# Side-chain replacements in an antibody Fv modelled against a DUF4919 protein

The target was a DUF4919 domain-containing protein from Flavobacteriales.

Target sequence (residues cited without a prefix): MDKSNSQEIIKITKQILSIDYTDMLAHKILRQTYKIIGDTENEAKYKTIQFGLLNSIVKKGDGKTCATAWPIIQIEEEYFILKMLDVKLQKQSIDNKGGLCDKMDVKTENGDQKTYYFETSRVFEGYKKLGIK

Starting Fv (heavy chain H:, light chain L:, each numbered sequentially): VH: EVQLQESGPSLVKPSQTLSLTCSVTGDSDYYDDTSWIRKFPGNKLEYMGYINYRGYTYYHPSLKSRISITRDTSKNQYYLQLNSVTTEDTATYYCARDYGKYWGQGTSVTVSS VL: DIVLTQSPATLSVTPGDSVSLSCRASQSIDILLHWYQQKSHESPRLLIKYTPFQSSGIPSRFSGSGSGTDFTLSINSVETEDFGMYFCQQDLKPPPTFGGGTKLEIK

The predicted pose of the binder on its target:
Amino acid sequence: MDKSNSQEIIKITKQILSIDYTDMLAHKILRQTYKIIGDTENEAKYKTIQFGLLNSIVKKGDGKTCATAWPIIQIEEEYFILKMLDVKLQKQSIDNKGGLCDKMDVKTENGDQKTYYFETSRVFEGYKKLGIK
Amino acid sequence: EVQLQESGPSLVKPSQTLSLTCSVTGDSDYYDDTSWIRKFPGNKLEYMGYINYRGYTYYHPSLKSRISITRDTSKNQYYLQLNSVTTEDTATYYCARDYGKYWGQGTSVTVSS
Amino acid sequence: DIVLTQSPATLSVTPGDSVSLSCRASQSIDILLHWYQQKSHESPRLLIKYTPFQSSGIPSRFSGSGSGTDFTLSINSVETEDFGMYFCQQDLKPPPTFGGGTKLEIK
């Protein structure tokens, strides 16, 4: 039952990747699904791709201003990066001054307040191509 | 804050079964794996295995014939059993969660006659 | 199993020095490498995850770099609290494996 359900998830998720192989959420889903069914070779494959995509984003800026914002193609990438930084989202807003940016006000585990910026223009371009408002 | 505490015997005789408990308290992620790691005399660390949030287990190949990792999610406790121990199983045993961010304090186990 | 080789085995330094600890993998692990500190009679403490990412609460003087098979933990201006053992760990292929450690000690 669980293995049959997992095989259907794998099939559907691979169809998504056939359209957009840079889809980080799809690679995350495959990694986690292969982990659940004990397929360590495929788990490692999609883990490598997921974290490679993460690294490609964080290399492109420091996230401290909209001008140096991390460029994303998928909203889920923002939340994944915040989790990797060990921070808790407090407030999300939009900053249009330097481009299309999500402004993420966060709190560290020490209680410090910080702000990170994500550049979102490619996310909205994707929405337009799919007809999503 | 997540806290982990290992408990169990500090002395086990050869050929017996080592049984340890990891008690998890605090605000922990339901989806985390719980891992068992041991540190031998001489500072060598060995990853023994894990149990995921659905109860699926992974075991180090060298241990797979004699290791069992189980859980009681209602108690938020995780269990290690290691059968047929020898003096080479003498180590400090740790449980860990959140991919190594949270570790218990460890429990020292000596296997001796 | 993926073997991690750490060098040097021991580093003797004076507080204030900057140091680099090496970890080499027997095969590519991309960026899936973590660094731990373990002081006497303590549990391991996660310093760096997935090569460049600091764990929560870790001082900024600790940084990680590398990819593939060669990785470095850098400590800028060592403090007296930094002395102890440092271990790398790969997280690409099960079983996760640890390096043999580098002891950072006072000169």

All structures and effects described here were computed, and none rests on a binding measurement.

## H:N52T/L:P52M

H:N52, in CDR-H2, grazed I36, while L:P52, in CDR-L2, had no consistent partner. Replacing both increased predicted affinity, and this variant became the parent. H:T52 lay lightly against K35, and L:M52 reached V58. Methionine's long, nonpolar side chain plausibly suited that valine, although either replacement could have supplied the gain.

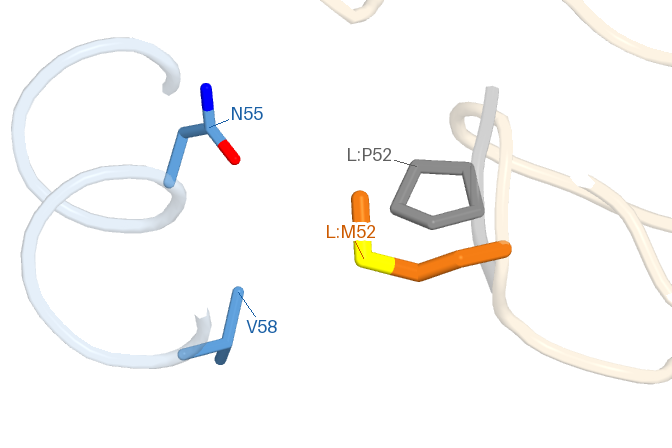
L:P52M near N55 and V58, with the old side chain gray, the new one orange and target residues blue. These views use one predicted model apiece and draw its polar contacts as dashes; the text counts only contacts that most of the models share.

## L:L32M/L:Y50E

L:L32 of CDR-L1 rested against K47 and F51, and L:Y50 of CDR-L2 against F51 and M84. The pair of replacements was computed to be strongly unfavorable, so the parent stayed. The complex could not be modelled reliably, leaving the new contacts unknown. Putting a carboxylate beside nonpolar F51 and M84 was one likely cost.

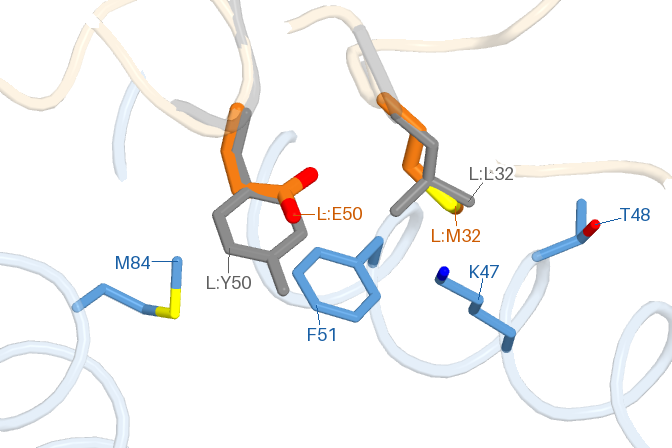
L:L32M/L:Y50E with K47, T48, F51 and M84.

## H:Y58L

H:Y58, in CDR-H2, made no persistent contact with the target. With leucine there, predicted affinity was essentially unchanged, and the parent was retained. H:L58 only brushed T40, suggesting a peripheral position where the ring mattered little.

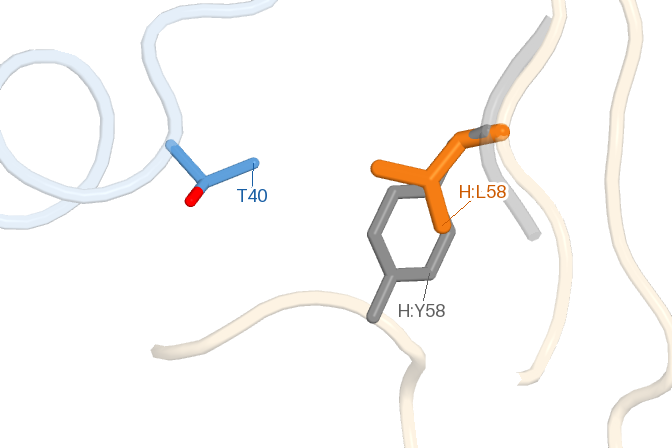
H:Y58L beside T40.

## L:L32P/L:D91L

L:L32 contacted K47 and F51, while L:D91, in CDR-L3, held K47 through a salt bridge and a backbone hydrogen bond. Predicted affinity decreased sharply, and the variant was discarded. No dependable binding arrangement emerged. Proline may have distorted CDR-L1 while leucine removed the charge facing K47, but their effects could not be separated.

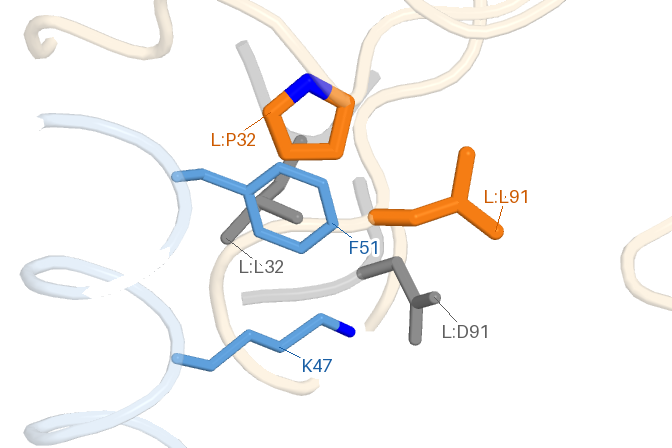
L:L32P/L:D91L with K47 and F51.

## H:Y56T

The ring of H:Y56, in CDR-H2, lay against I36. Threonine was computed to be favorable and was carried forward. H:T56 kept that contact and added a hydrogen bond to the I36 backbone. Nearby, H:T52 settled against K35 and I36, and H:Y53 against I36. The smaller, hydroxyl-bearing side chain probably let the loop fit more closely around this helical segment.

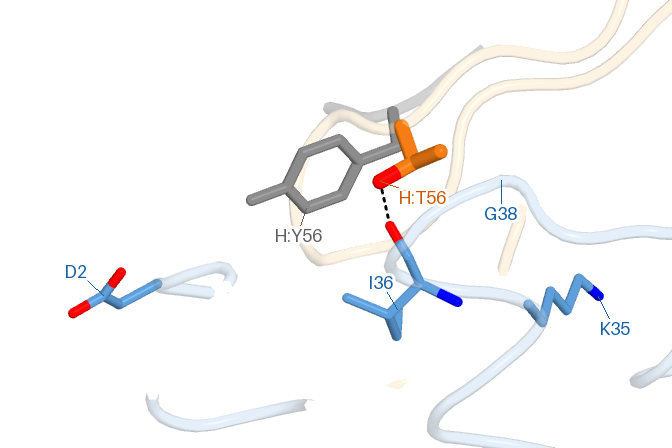
H:Y56T among D2, K35, I36 and G38.

## L:I31M/L:D91A

L:I31, in CDR-L1, touched F51 and N55, and L:D91 was paired with K47. Predicted affinity decreased, leaving the parent in place. L:M31 kept both partners and reached L54, and L:M52 made contact with V58. L:A91 preserved the backbone hydrogen bond but could not form the salt bridge. The lost charge, the more flexible side chain at L:31, or both may have outweighed the added contacts.

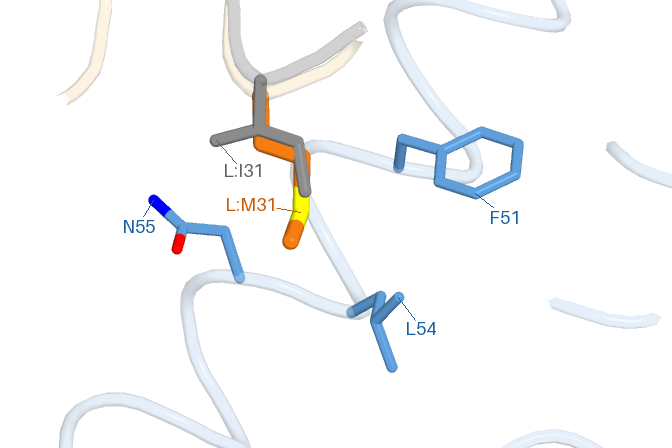
L:I31M with F51, L54 and N55.

## H:Y99E/L:D91A

H:Y99, in CDR-H3, skimmed K35, while L:D91 supplied the salt bridge to K47. This combination was computed to be about neutral and was not adopted. L:A91 again kept only the backbone hydrogen bond, and H:E99 made marginal contact with K47. Either the salt bridge was dispensable or the new glutamate offered some electrostatic compensation.

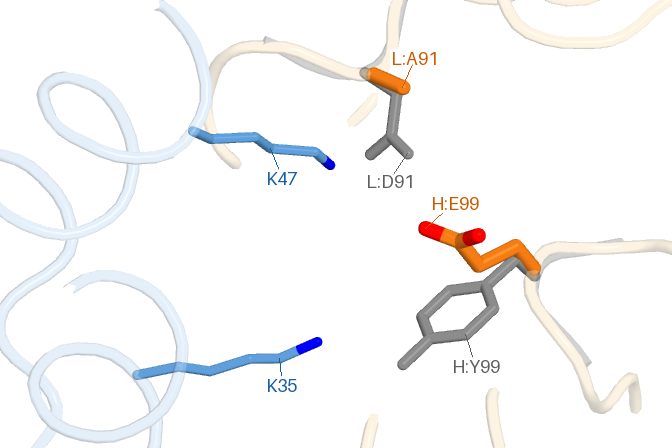
H:Y99E/L:D91A with K35 and K47.

## L:I31M/L:L32F

These CDR-L1 neighbors both touched F51, with L:I31 also meeting N55 and L:L32 meeting K47. Predicted affinity hardly moved, and the parent stood. L:M31 retained only F51, whereas L:F32 spanned K47, T48 and F51. H:Y58 also lost a contact it had by then made with T40. A larger nonpolar residue evidently fitted at L:32, perhaps offsetting the losses.

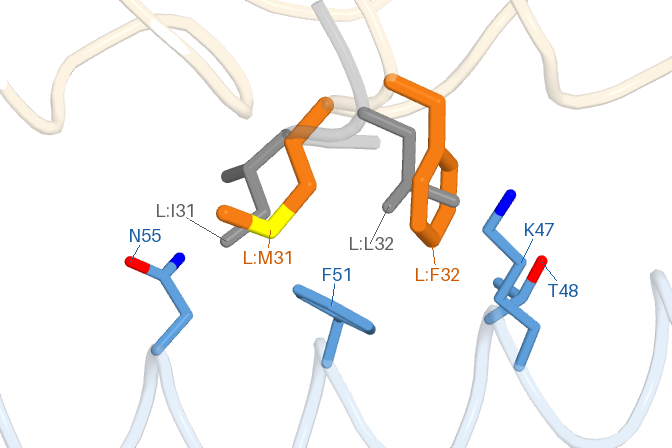
L:I31M/L:L32F with K47, T48, F51 and N55.

## L:L92V/L:P96Y

In CDR-L3, L:L92 sat against A44 and T48, and L:P96 had no regular target partner. Together the replacements increased predicted affinity, giving a new parent. L:V92 made light contact with A44, K47 and T48, and L:Y96 with E43 and K47. L:L32 gained T48, while H:T52 lost I36 and H:Y58 lost T40. These small shifts did not clearly explain the gain, though the light chain may have seated better along the helix.

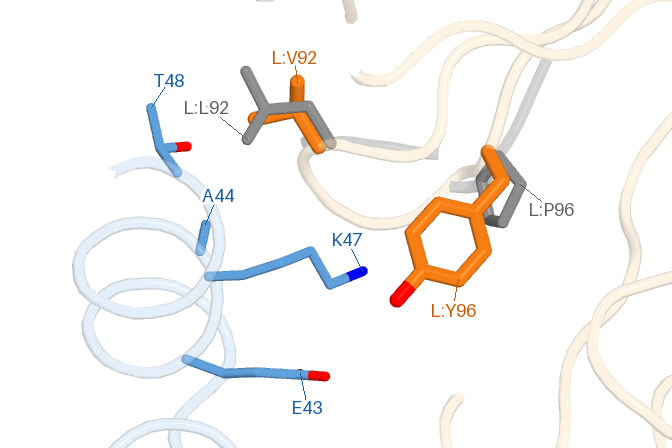
L:L92V/L:P96Y with E43, A44, K47 and T48.

## L:D30K/L:Y50L

L:D30, in CDR-L1, lay against T48, and L:Y50 bridged F51 and M84. A large decrease in predicted affinity followed, so neither replacement was kept. L:K30 still met T48, but L:L50 touched only F51. M84 also lost L:F53 and the framework residue L:K49, and L:L32 parted from T48. Leucine probably filled the space less well than a flat ring, although the charge reversal may have contributed.

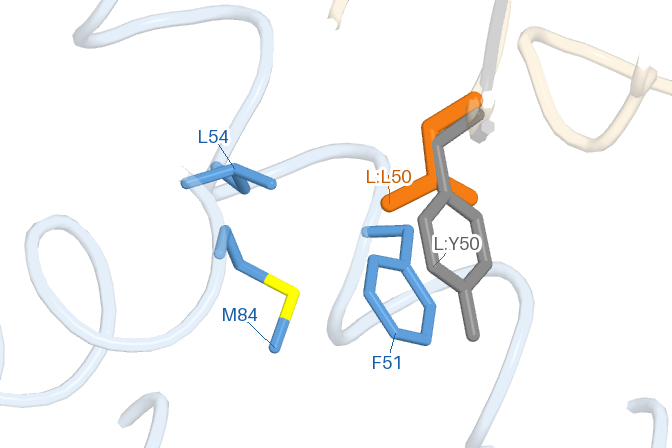
L:Y50L with F51, L54 and M84.

## L:Y50F/L:D91E

L:Y50 contacted F51 and M84, and L:D91 engaged K47. The variant was computed to be neither favorable nor unfavorable, and the parent remained. L:F50 kept both partners, while L:E91 reproduced the salt bridge and the backbone hydrogen bond. The tyrosine hydroxyl and the exact length of the acid thus appeared unimportant.

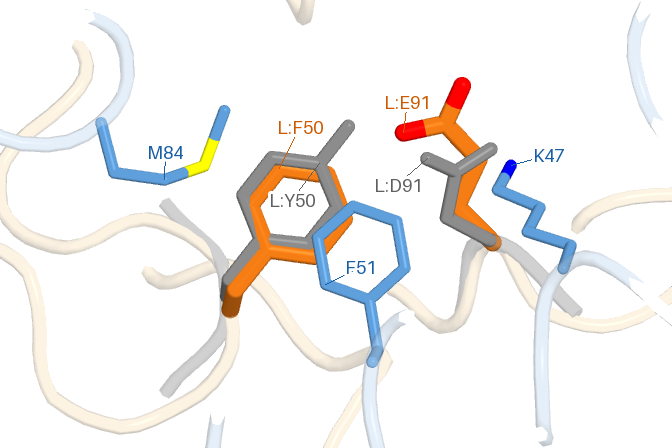
L:Y50F/L:D91E with K47, F51 and M84.

## L:I31M/L:M52D

L:I31 rested on F51 and N55, while L:M52 in this parent only grazed N55 and V58. The replacements were computed to be unfavorable and were dropped. L:M31 held the same partners, but L:D52 made no lasting contact, and L:L32 lost T48. A short, charged side chain was probably a poor match for V58, though L:I31M could have shared the cost.

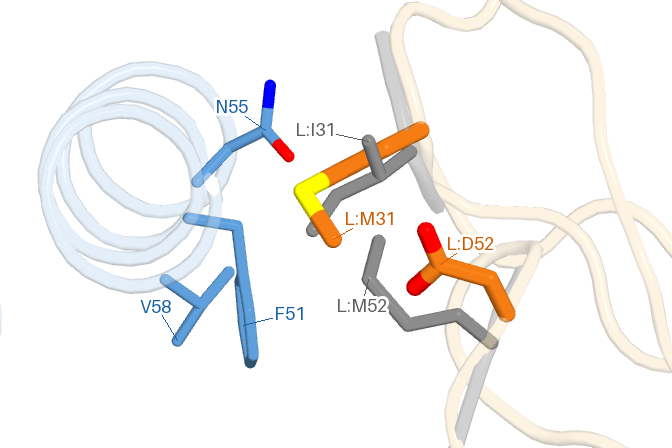
L:I31M/L:M52D with F51, N55 and V58.

## L:I31L/L:D91W

L:I31 lay across F51 and N55, and the L:D91 carboxylate faced K47. Predicted affinity decreased, and the parent was kept. L:L31 lost F51, L:W91 retained only the backbone hydrogen bond, and L:L32 lost T48. New hydrogen bonds, from H:Y99 to R31 and from L:Y96 to K47, apparently did not make up for the poorer packing and missing salt bridge.

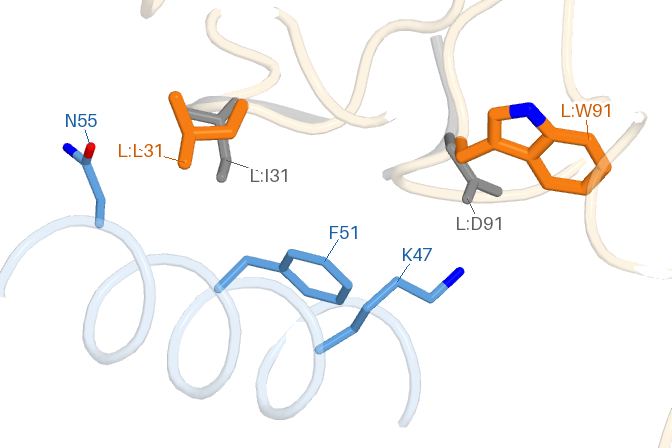
L:I31L/L:D91W with K47, F51 and N55.

## L:L32Q/L:Y50L

L:L32 covered K47, T48 and F51, while L:Y50 covered F51 and M84. This pair was computed to be highly unfavorable and was set aside. Yet L:Q32 still met K47 and F51 and hydrogen-bonded to T48, and L:L50 kept both partners, so the contacts alone did not explain the decrease. Every variant lacking a ring at L:50 had fared very poorly, suggesting a need for aromatic shape, though each carried a second replacement. Burying an amide beside F51 may also have been costly.

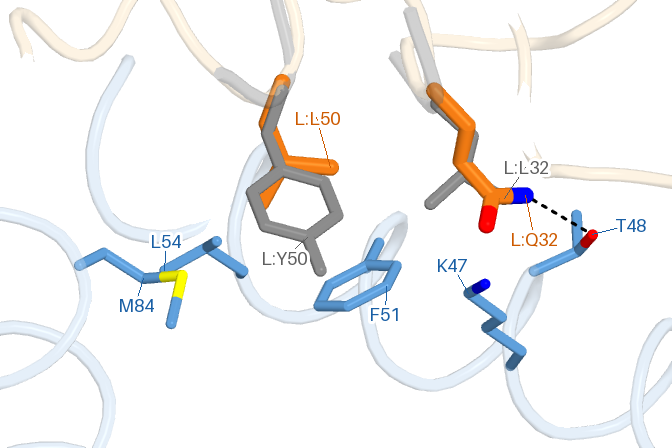
L:L32Q/L:Y50L with K47, T48, F51, L54 and M84.

## H:T56V/L:I31Y

H:T56 touched I36 and hydrogen-bonded to its backbone, while L:I31 contacted F51 and N55. Predicted affinity decreased, so the parent was unchanged. H:V56, similar in shape but lacking the hydroxyl, lost the hydrogen bond and only skimmed K35, I36 and G38. L:Y31 kept N55 and gained packing and a hydrogen bond with K59, but left F51. Either loss could have accounted for the result.

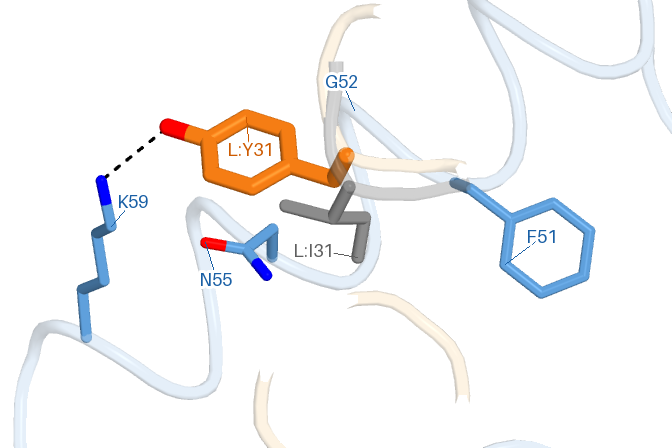
L:I31Y with F51, G52, N55 and K59.

## The resulting design and what the target favors

The best design combined H:N52T/H:Y56T/L:P52M/L:L92V/L:P96Y. Its predicted affinity was far above that of the starting Fv, and its interface was modelled with confidence.

Final sequences: VH: EVQLQESGPSLVKPSQTLSLTCSVTGDSDYYDDTSWIRKFPGNKLEYMGYITYRGTTYYHPSLKSRISITRDTSKNQYYLQLNSVTTEDTATYYCARDYGKYWGQGTSVTVSS VL: DIVLTQSPATLSVTPGDSVSLSCRASQSIDILLHWYQQKSHESPRLLIKYTMFQSSGIPSRFSGSGSGTDFTLSINSVETEDFGMYFCQQDVKPPYTFGGGTKLEIK

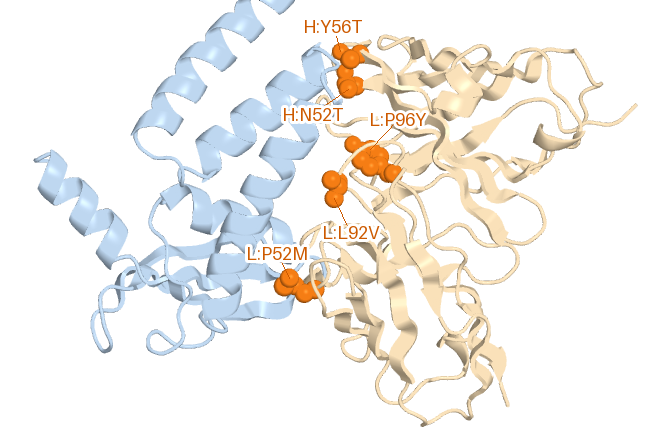
The final complex, with the target pale blue, the Fv pale orange and side chains that differ from the start as orange spheres.

The predictions favored a nonpolar light-chain surface around F51 and M84: an aromatic ring at L:50, leucine or phenylalanine at L:32, and isoleucine at L:31, where no variant brought a gain. L:F53 extended this surface to V58, M84 and L85. Methionine at L:52 and the L:V92/L:Y96 pair belonged to favorable variants, but their individual contributions were unresolved.

On the heavy chain, the predictions favored a small hydroxyl-bearing residue at H:56, able to hydrogen-bond to the I36 backbone. Threonine there was the only gain traced to a single replacement. H:Y50, H:T52, H:Y53 and H:R54 completed the packing around K35 and I36.

Complementary charges surrounded these patches. An acid at L:91, aspartate or glutamate, suited K47, although alanine was tolerated alongside H:E99. H:D33 paired with K35, H:R54 with D2, H:K101 with E109 and L:K49 with D86, while L:S56 hydrogen-bonded to D86 and E109; none of these five binder positions was varied.

Judging from paired replacements, the predictions argued against losing the L:50 ring, placing proline or a polar side chain at L:32, putting an acid at L:52, and trading contact with F51 for peripheral hydrogen bonds.